# Predicted effects of mutations in a nanobody against the CRISPR-associated protein Csx16

The target was Csx16 from a member of the Betaproteobacteria, a protein associated with CRISPR, the prokaryotic immune system. The binder was a nanobody of 122 residues. Both chains are numbered sequentially from their first residue, so nanobody positions do not follow an antibody numbering scheme.

Target sequence: MKTYLITRHPGAVAWFQQQGIQIDQHLPHLNAAQIAPQDKVYGSLPIHLAAQICAIGAEYWHLSLDMPPQLRGQELSATQLNTINARLERFVVTSP

Starting nanobody sequence: QVQLVETGGGLVQAGGSLRLSCAASGNVYSIYNAGWYRQAPGKQRELVAAIYSDGSTKYADSVQGRFTISRDNAKNAVYLQMNSLTPEDTAVYFCNALIRISRDRLILRPYWGQGTQVTVSS

A model of the two together, with the target as the first chain:
């Protein structure tokens, strides 16, 4: 079992590091060929990529944020992520 | 609201042992992952040991074979047994944990304790 962080946002990478969350590999983009059943994937992925991870048999853990409208589209620091309730939330996503 | 409180620090002579405890209190459904970090004066905080939800563990090379992380899920507690201590182990030790805060959903939040001082004299 391996743990991946999939994100291009430096603030998210810093947040995981500051919070002591262990990551085996950080990737800027999903490489589904590397993901095996029972792996853990942290990120803020589009719904269809989250569905792909779940179909492989891996766990998807969403970095959930209570994003106020005035901050949308901005690169946020790890400190700012804490102020908007950053948390890890498990989702199971399927396609019919 | 969750608090992590470390206890068991203190002054010990080289070669001695200490056992650190970290108790999670407040709105804690369970401890998912936990770890111990340390920070010596003028140095960056470093991972010492971690214990994961599947029971697996990880140790810094400098403490491998001397330190043991464990947990008691019934008490929402995490422990660090430190043996064969040297002055280079002197630091503030911090407990860190991912806490499941929801009965109904898998939601994890990270927390840090306030730290406990460990001083190893020669």
């Amino acid at each position: 079992m391996k743990t991946y962080l999939i994100t291009r946002h430096p603030g998210a990478v810093a947040w995981f590091q500051q919070q002591g969350i262990q990551i085996d590999q950080h990737l800027p983009h999903l490489n589904a060929a590397q993901i095996a059943p029972q792996d853990k994937v942290y990120g803020s992925l589009p719904i269809h990529l989250a569905a792909q991870i779940c179909a492989i048999g891996a766990e998807y853990w969403h970095l959930s944020l209570d994003m106020p409208p005035q901050l949308r589209g901005q690169e946020l620091s790890a400190t700012q992520l804490n102020t908007i309730n950053a948390r890890l939330e498990r989702f199971v996503v399927t396609s019919p | 609201q969750v608090q992590l409180v470390e206890t068991g620090g203190g002054l010990v002579q080289a070669g001695g042992s200490l056992r650190l405890s970290c108790a999670a209190s407040g709105n804690v459904y369970s401890i998912y992952n936990a770890g111990w970090y340390r920070q010596a004066p003028g140095k960056q905080r470093e991972l010492v040991a971690a214990i994961y939800s599947d029971g697996s563990t990880k140790y810094a090379d400098s403490v491998q074979g001397r330190f043991t992380i464990s947990r008691d899920n019934a008490k929402n507690a995490v422990y660090l047994q430190m043996n064969s201590l040297t002055p280079e182990d002197t630091a503030v030790y911090f407990c860190n944990a991912l806490i499941r805060i929801s009965r109904d959903r898998l939601i994890l939040r990270p927390y840090w304790g306030q730290g406990t001082q460990v001083t190893v004299s020669s």

All structures and outcomes described here were computed by a structure prediction model; no binding was measured.

The modelled site on Csx16 combined a helix carrying W15, Q18 and Q19, the adjoining loop from G20 to D24, and strands bearing K40, E59, W61 and the stretch R87 to R90. It therefore offered aromatic and aliphatic surface beside charges of both signs. In the starting model, CDR3 of the nanobody covered much of this site, with CDR1 and CDR2 reaching K40, W61 and Q22. Each variant below was compared with the parent, meaning the best design up to that point.

## 1. L106G

L106, in CDR3, packed on target W61 and R90 and made a backbone-backbone H-bond with R90. The mutation replaced it with glycine, removing the side chain. The variant was a better predicted binder and became the parent. G106 kept the backbone H-bond to R90, while Y32 of the nanobody gained contacts with K40 and E59. The leucine side chain was apparently dispensable, though the contacts do not fully explain the gain.

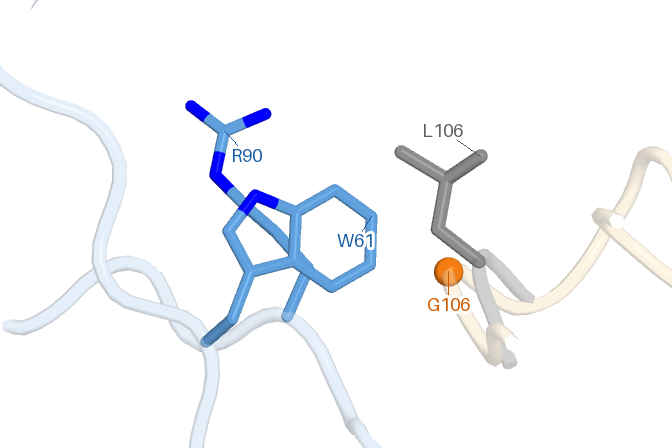
L106G, with the old side chain in gray, the new residue in orange and target residues W61 and R90 in blue. In every panel, a dashed line is a polar contact in that particular model; the description keeps to bonds found in a majority of the models.

## 2. S53T

S53, in CDR2, lay at the edge of the interface, only just within reach of target K40. Threonine kept the hydroxyl and added a methyl group. The mutation was predicted to be strongly deleterious, and the parent was retained. The model no longer placed the nanobody with confidence, so there were no reliable new contacts to interpret, and the old ones do not explain so large a loss.

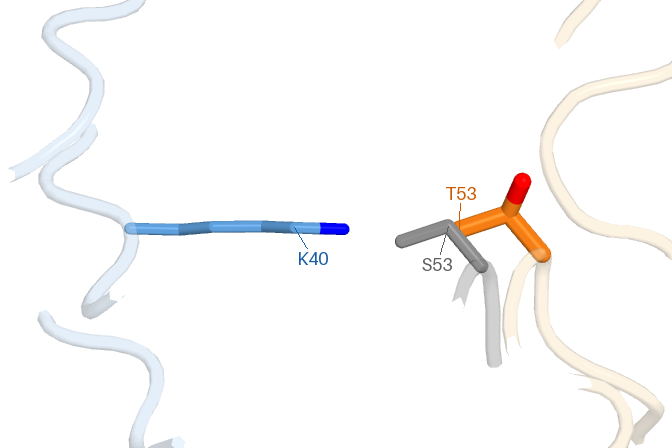
S53T, shown with target residue K40.

## 3. G106S

G106 touched the target only through its backbone H-bond with R90. Serine restored a small, polar side chain. This change was predicted to be neutral, so glycine stayed in the parent. S106 kept the backbone H-bond and also packed on W61. That extra contact seemed to add little, perhaps because the side chain is so small.

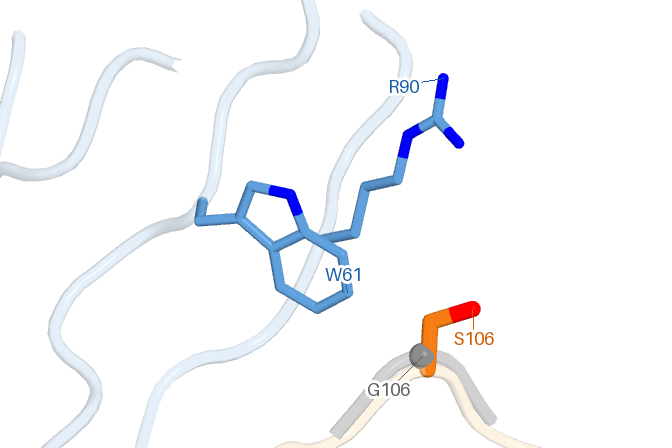
G106S, shown with target residues W61 and R90.

## 4. S53R

The parent still had S53 beside K40, with little contact. Arginine introduced a long, positively charged side chain. By the score the variant was inferior, and S53 was kept. R53 formed a salt bridge with target E59 but also sat near the positive charges of K40 and R90, and Y37 of the nanobody lost its packing on G20. Charge repulsion probably outweighed the new salt bridge.

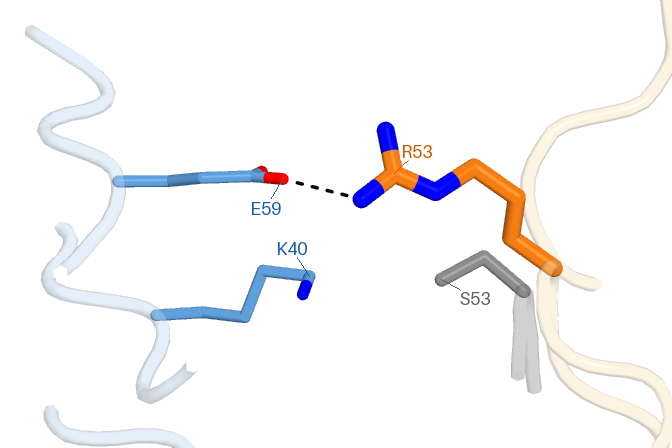
S53R, shown with target residues K40 and E59.

## 5. L98D

L98, in CDR3, packed on target I21. Aspartate replaced this hydrophobic side chain with a charged one. The variant was a far poorer predicted binder and was not carried forward. No reliable placement of the nanobody emerged, so new contacts cannot be described. A likely reason is that a negative charge is poorly suited to a position facing an aliphatic residue.

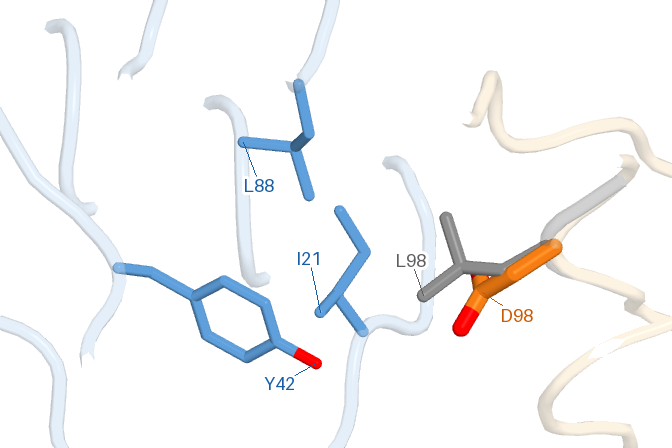
L98D, with the variant laid onto the earlier design's pose, shown with target residues I21, Y42 and L88.

## 6. S53D

S53 again started with only marginal contact to K40. Aspartate gave the position a short, negatively charged side chain. The mutation was computed to be favorable, and D53 entered the parent. It formed a salt bridge with K40, although it also lay near the like charge of E59. The attraction to K40 plausibly accounts for the gain, consistent with the poorer result for arginine here.

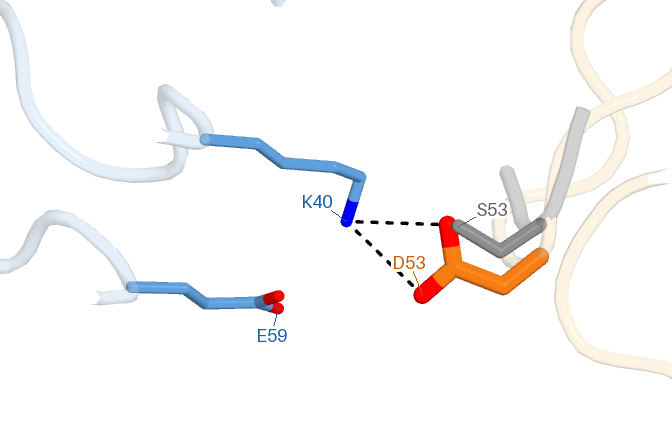
S53D, shown with target residues K40 and E59.

## 7. L108S

L108, in CDR3, packed on target W61 and made a backbone-backbone H-bond with L88. Serine substituted a small polar side chain. This was predicted to be severely harmful, and L108 remained. The backbone H-bond survived, but the packing on W61 vanished, as did contacts from A50 and Y52 to Q22 and from L98 to I21. Loss of hydrophobic surface against W61 is the probable cause.

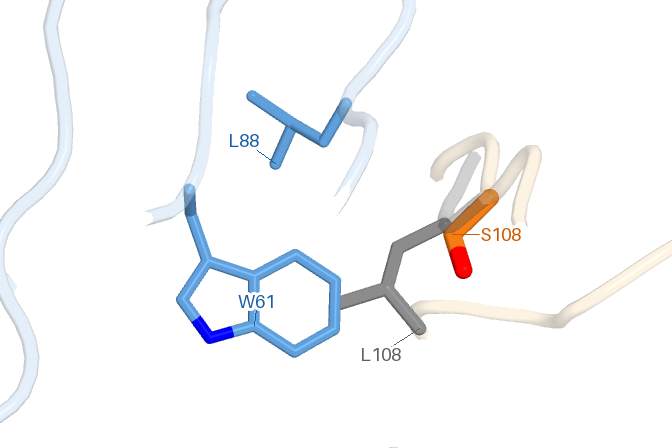
L108S, shown with target residues W61 and L88.

## 8. Y32G

Y32, in CDR1, packed on target K40 and W61 and formed H-bonds with K40, E59 and W61. Glycine removed the whole side chain. The variant was greatly inferior by the score, leaving Y32 in the parent. G32 made no steady contact with the target, and A50 lost its packing on Q22. The loss of both the aromatic ring and the hydroxyl likely explains the drop.

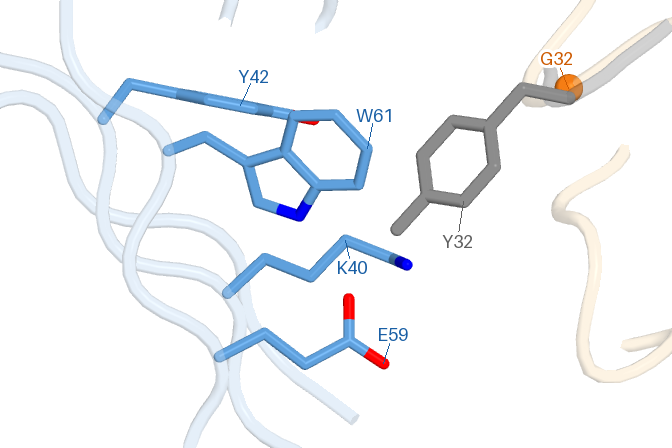
Y32G, shown with target residues K40, Y42, E59 and W61.

## 9. N33E

N33, in CDR1, made only slight contact with target Q22 and Y42. Glutamate lengthened the side chain and made it negatively charged. The result was a better predicted binder, and E33 joined the parent. Its side chain formed an H-bond to the backbone of Q22 and packed on that residue, while K58 lost a salt bridge with D24. The longer side chain probably helped by reaching Q22.

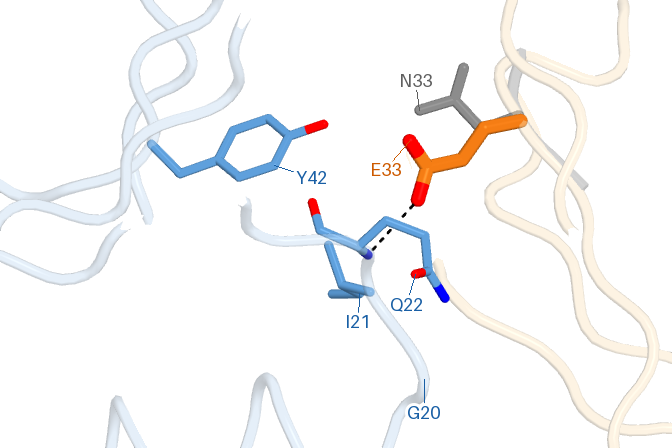
N33E, shown with target residues G20, I21, Q22 and Y42.

## 10. L108Y

In the parent, L108 still packed on W61 and shared a backbone H-bond with L88. Tyrosine offered a larger, aromatic side chain. The mutation was predicted to be harmful, so leucine was kept. Y108 preserved both contacts, but Y32 lost its H-bond to W61 and E33 lost its contacts with Q22. The greater bulk may have disturbed these neighbors.

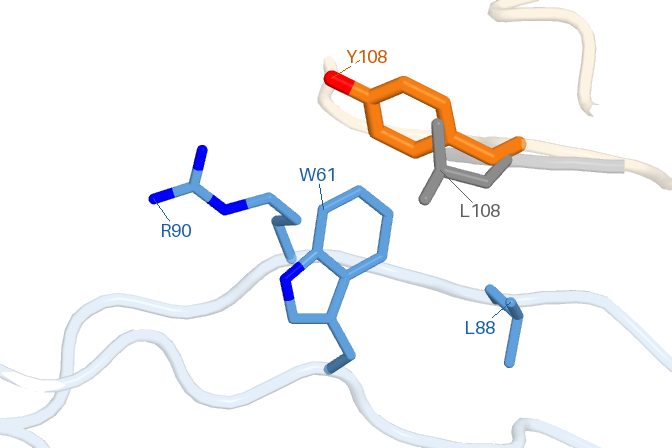
L108Y, shown with target residues W61, L88 and R90.

## 11. I107L

I107, in CDR3, packed on target R87. Leucine is an aliphatic side chain of the same size but different branching. The two versions were nearly indistinguishable by the score, and the parent stayed unchanged. L107 also packed on R87, although R105 lost its salt bridge with E89. The similar size and hydrophobicity of the two residues fit a neutral result.

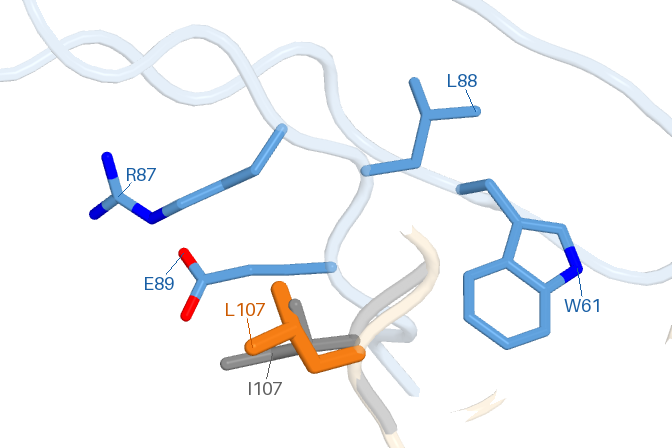
I107L, shown with target residues W61, R87, L88 and E89.

## 12. D53E

D53 held its salt bridge with K40, near the like charge of E59. Glutamate kept the negative charge on a longer side chain. The exchange was predicted to be harmless but no improvement, and D53 was retained. E53 made only marginal contact with K40, and the R105 salt bridge with E89 disappeared. Retaining the negative charge may have been enough, though the lost contacts would have suggested a poorer result.

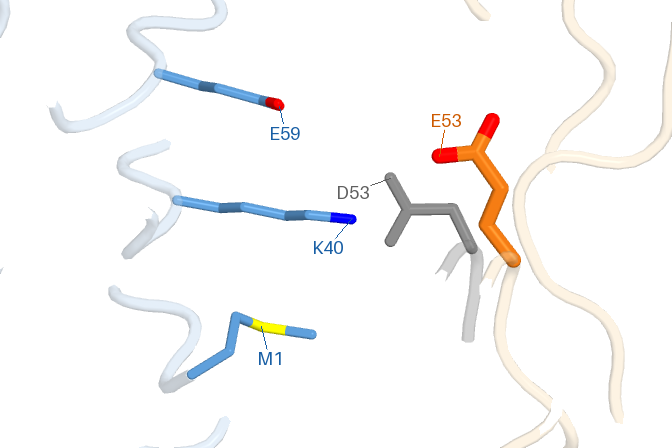
D53E, shown with target residues M1, K40 and E59.

## 13. L108V

L108 was tested once more, with its packing on W61 and backbone H-bond to L88 intact in the parent. Valine is also hydrophobic but shorter. It was computed to be unfavorable, and L108 was kept. V108 packed on W61 and L88 and retained the backbone H-bond. E33 switched from Q22 to a salt bridge with K40, and A50 left Q22. The smaller side chain may have filled the space less well.

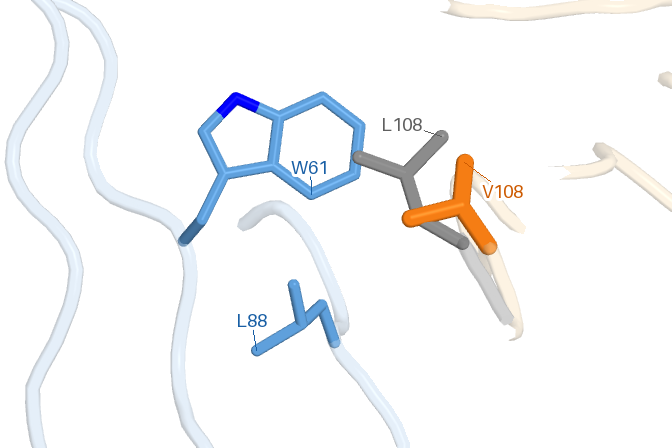
L108V, shown with target residues W61 and L88.

## 14. K58L

K58, in CDR2, made slight contact with target Q22 in the parent. Leucine replaced its positive charge with an aliphatic side chain. The variant was a much poorer predicted binder, and K58 remained. L58 had no steady contact with the target, E33 lost its packing on Q22, and P110 lost its packing on I21. Loss of a positive charge near D24 may have contributed, but the contacts do not account for the size of the effect.

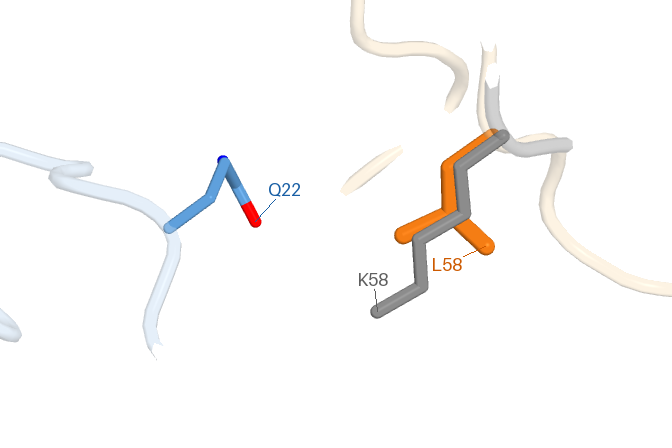
K58L, shown with target residue Q22.

## 15. Y52L

Y52, in CDR2, packed on target M1 and Q22. Leucine exchanged the aromatic ring for a smaller aliphatic side chain. The mutation was predicted to be beneficial, and L52 was taken into the parent. It packed on the same two residues. Elsewhere, K58 regained its salt bridge with D24 and N96 gained an H-bond to the backbone of G20, while some packing on Q22, G20 and I21 was lost. A compact hydrophobic side chain seemed sufficient here, but the source of the gain is unclear.

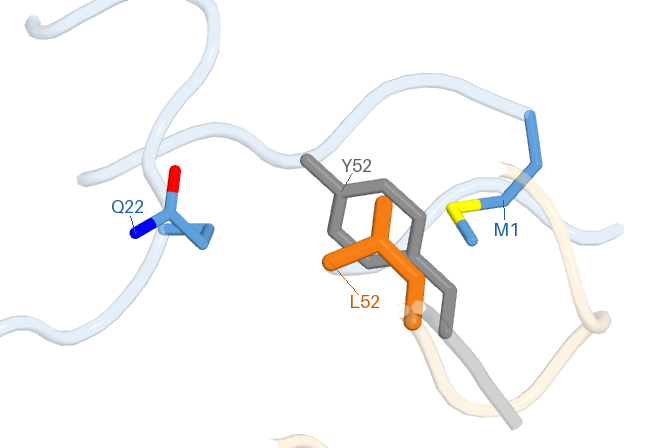
Y52L, shown with target residues M1 and Q22.

## 16. P110F

P110, in CDR3, packed on target W15 and Q19. Phenylalanine introduced a large aromatic side chain. This was predicted to be highly deleterious, and P110 was retained. F110 packed on Q19 and I21 but no longer on W15, and H-bonds from Y32 to W61 and from N96 to G20 were lost. The added bulk was probably poorly accommodated.

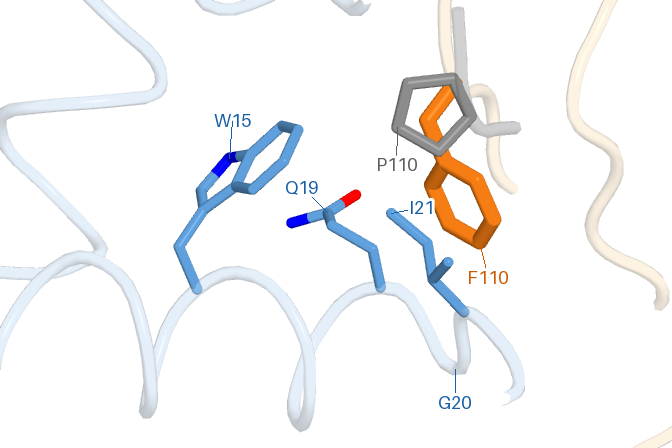
P110F, shown with target residues W15, Q19, G20 and I21.

## 17. G106Y

G106 still contributed its backbone H-bond with R90 and nothing more. Tyrosine added a large aromatic side chain. The score barely distinguished the variant from the parent, which kept G106. Y106 preserved the backbone H-bond and packed on R90, while Y32 lost its H-bond to W61. The gain and the loss may have offset each other.

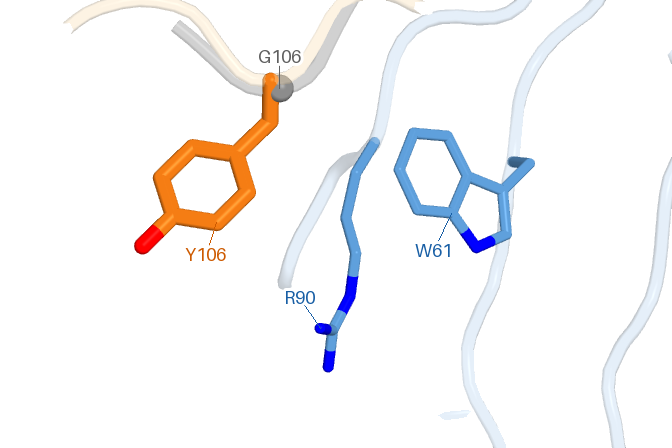
G106Y, shown with target residues W61 and R90.

## 18. R109H

R109, in CDR3, formed an H-bond with target N85 and packed on R87 despite their like charges. Histidine supplied a shorter, aromatic side chain. The variant was a poorer predicted binder, and R109 stayed. H109 still packed on R87 but lost the H-bond to N85, which is the likeliest reason for the decline.

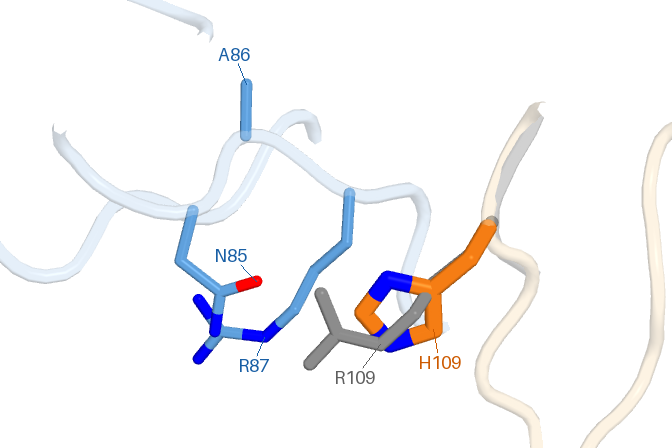
R109H, shown with target residues N85, A86 and R87.

## Final design

The best design was the parent after Y52L, carrying L106G + S53D + N33E + Y52L. It was predicted to be a far better binder than the starting nanobody, with a confidently modelled interface.

Final nanobody sequence: QVQLVETGGGLVQAGGSLRLSCAASGNVYSIYEAGWYRQAPGKQRELVAAILDDGSTKYADSVQGRFTISRDNAKNAVYLQMNSLTPEDTAVYFCNALIRISRDRGILRPYWGQGTQVTVSS

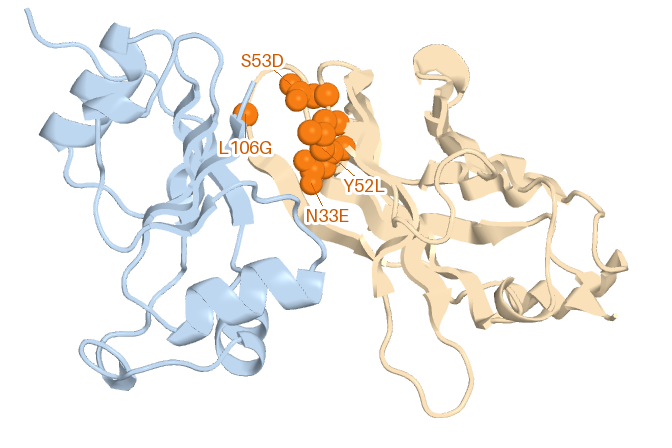
The whole final complex, with Csx16 in pale blue, the nanobody in pale orange and the side chains that differ from the start as orange spheres.

## What this target wants from a binder

The predictions favor a hydrophobic center supported by well-placed polar and charged contacts. Position 108 wants leucine against W61: serine was much worse, and valine and tyrosine were also poorer. Position 98 should not carry an acid facing I21. Y32 should keep its aromatic, hydroxyl-bearing side chain near K40, E59 and W61, and P110 should not give way to a bulky aromatic residue beside W15 and Q19.

Near K40, position 53 favors a negative charge, with aspartate and glutamate about equal; arginine and threonine are best avoided. Glutamate at 33 suits Q22, lysine at 58 is preferred to leucine near D24, and arginine at 109 is preferred to histidine beside N85. At 52, leucine was favored over tyrosine against M1 and Q22. Position 107 accepts isoleucine or leucine over R87. Position 106 tolerates glycine, serine or tyrosine while its backbone holds R90, but leucine scored below glycine for reasons the contacts leave open.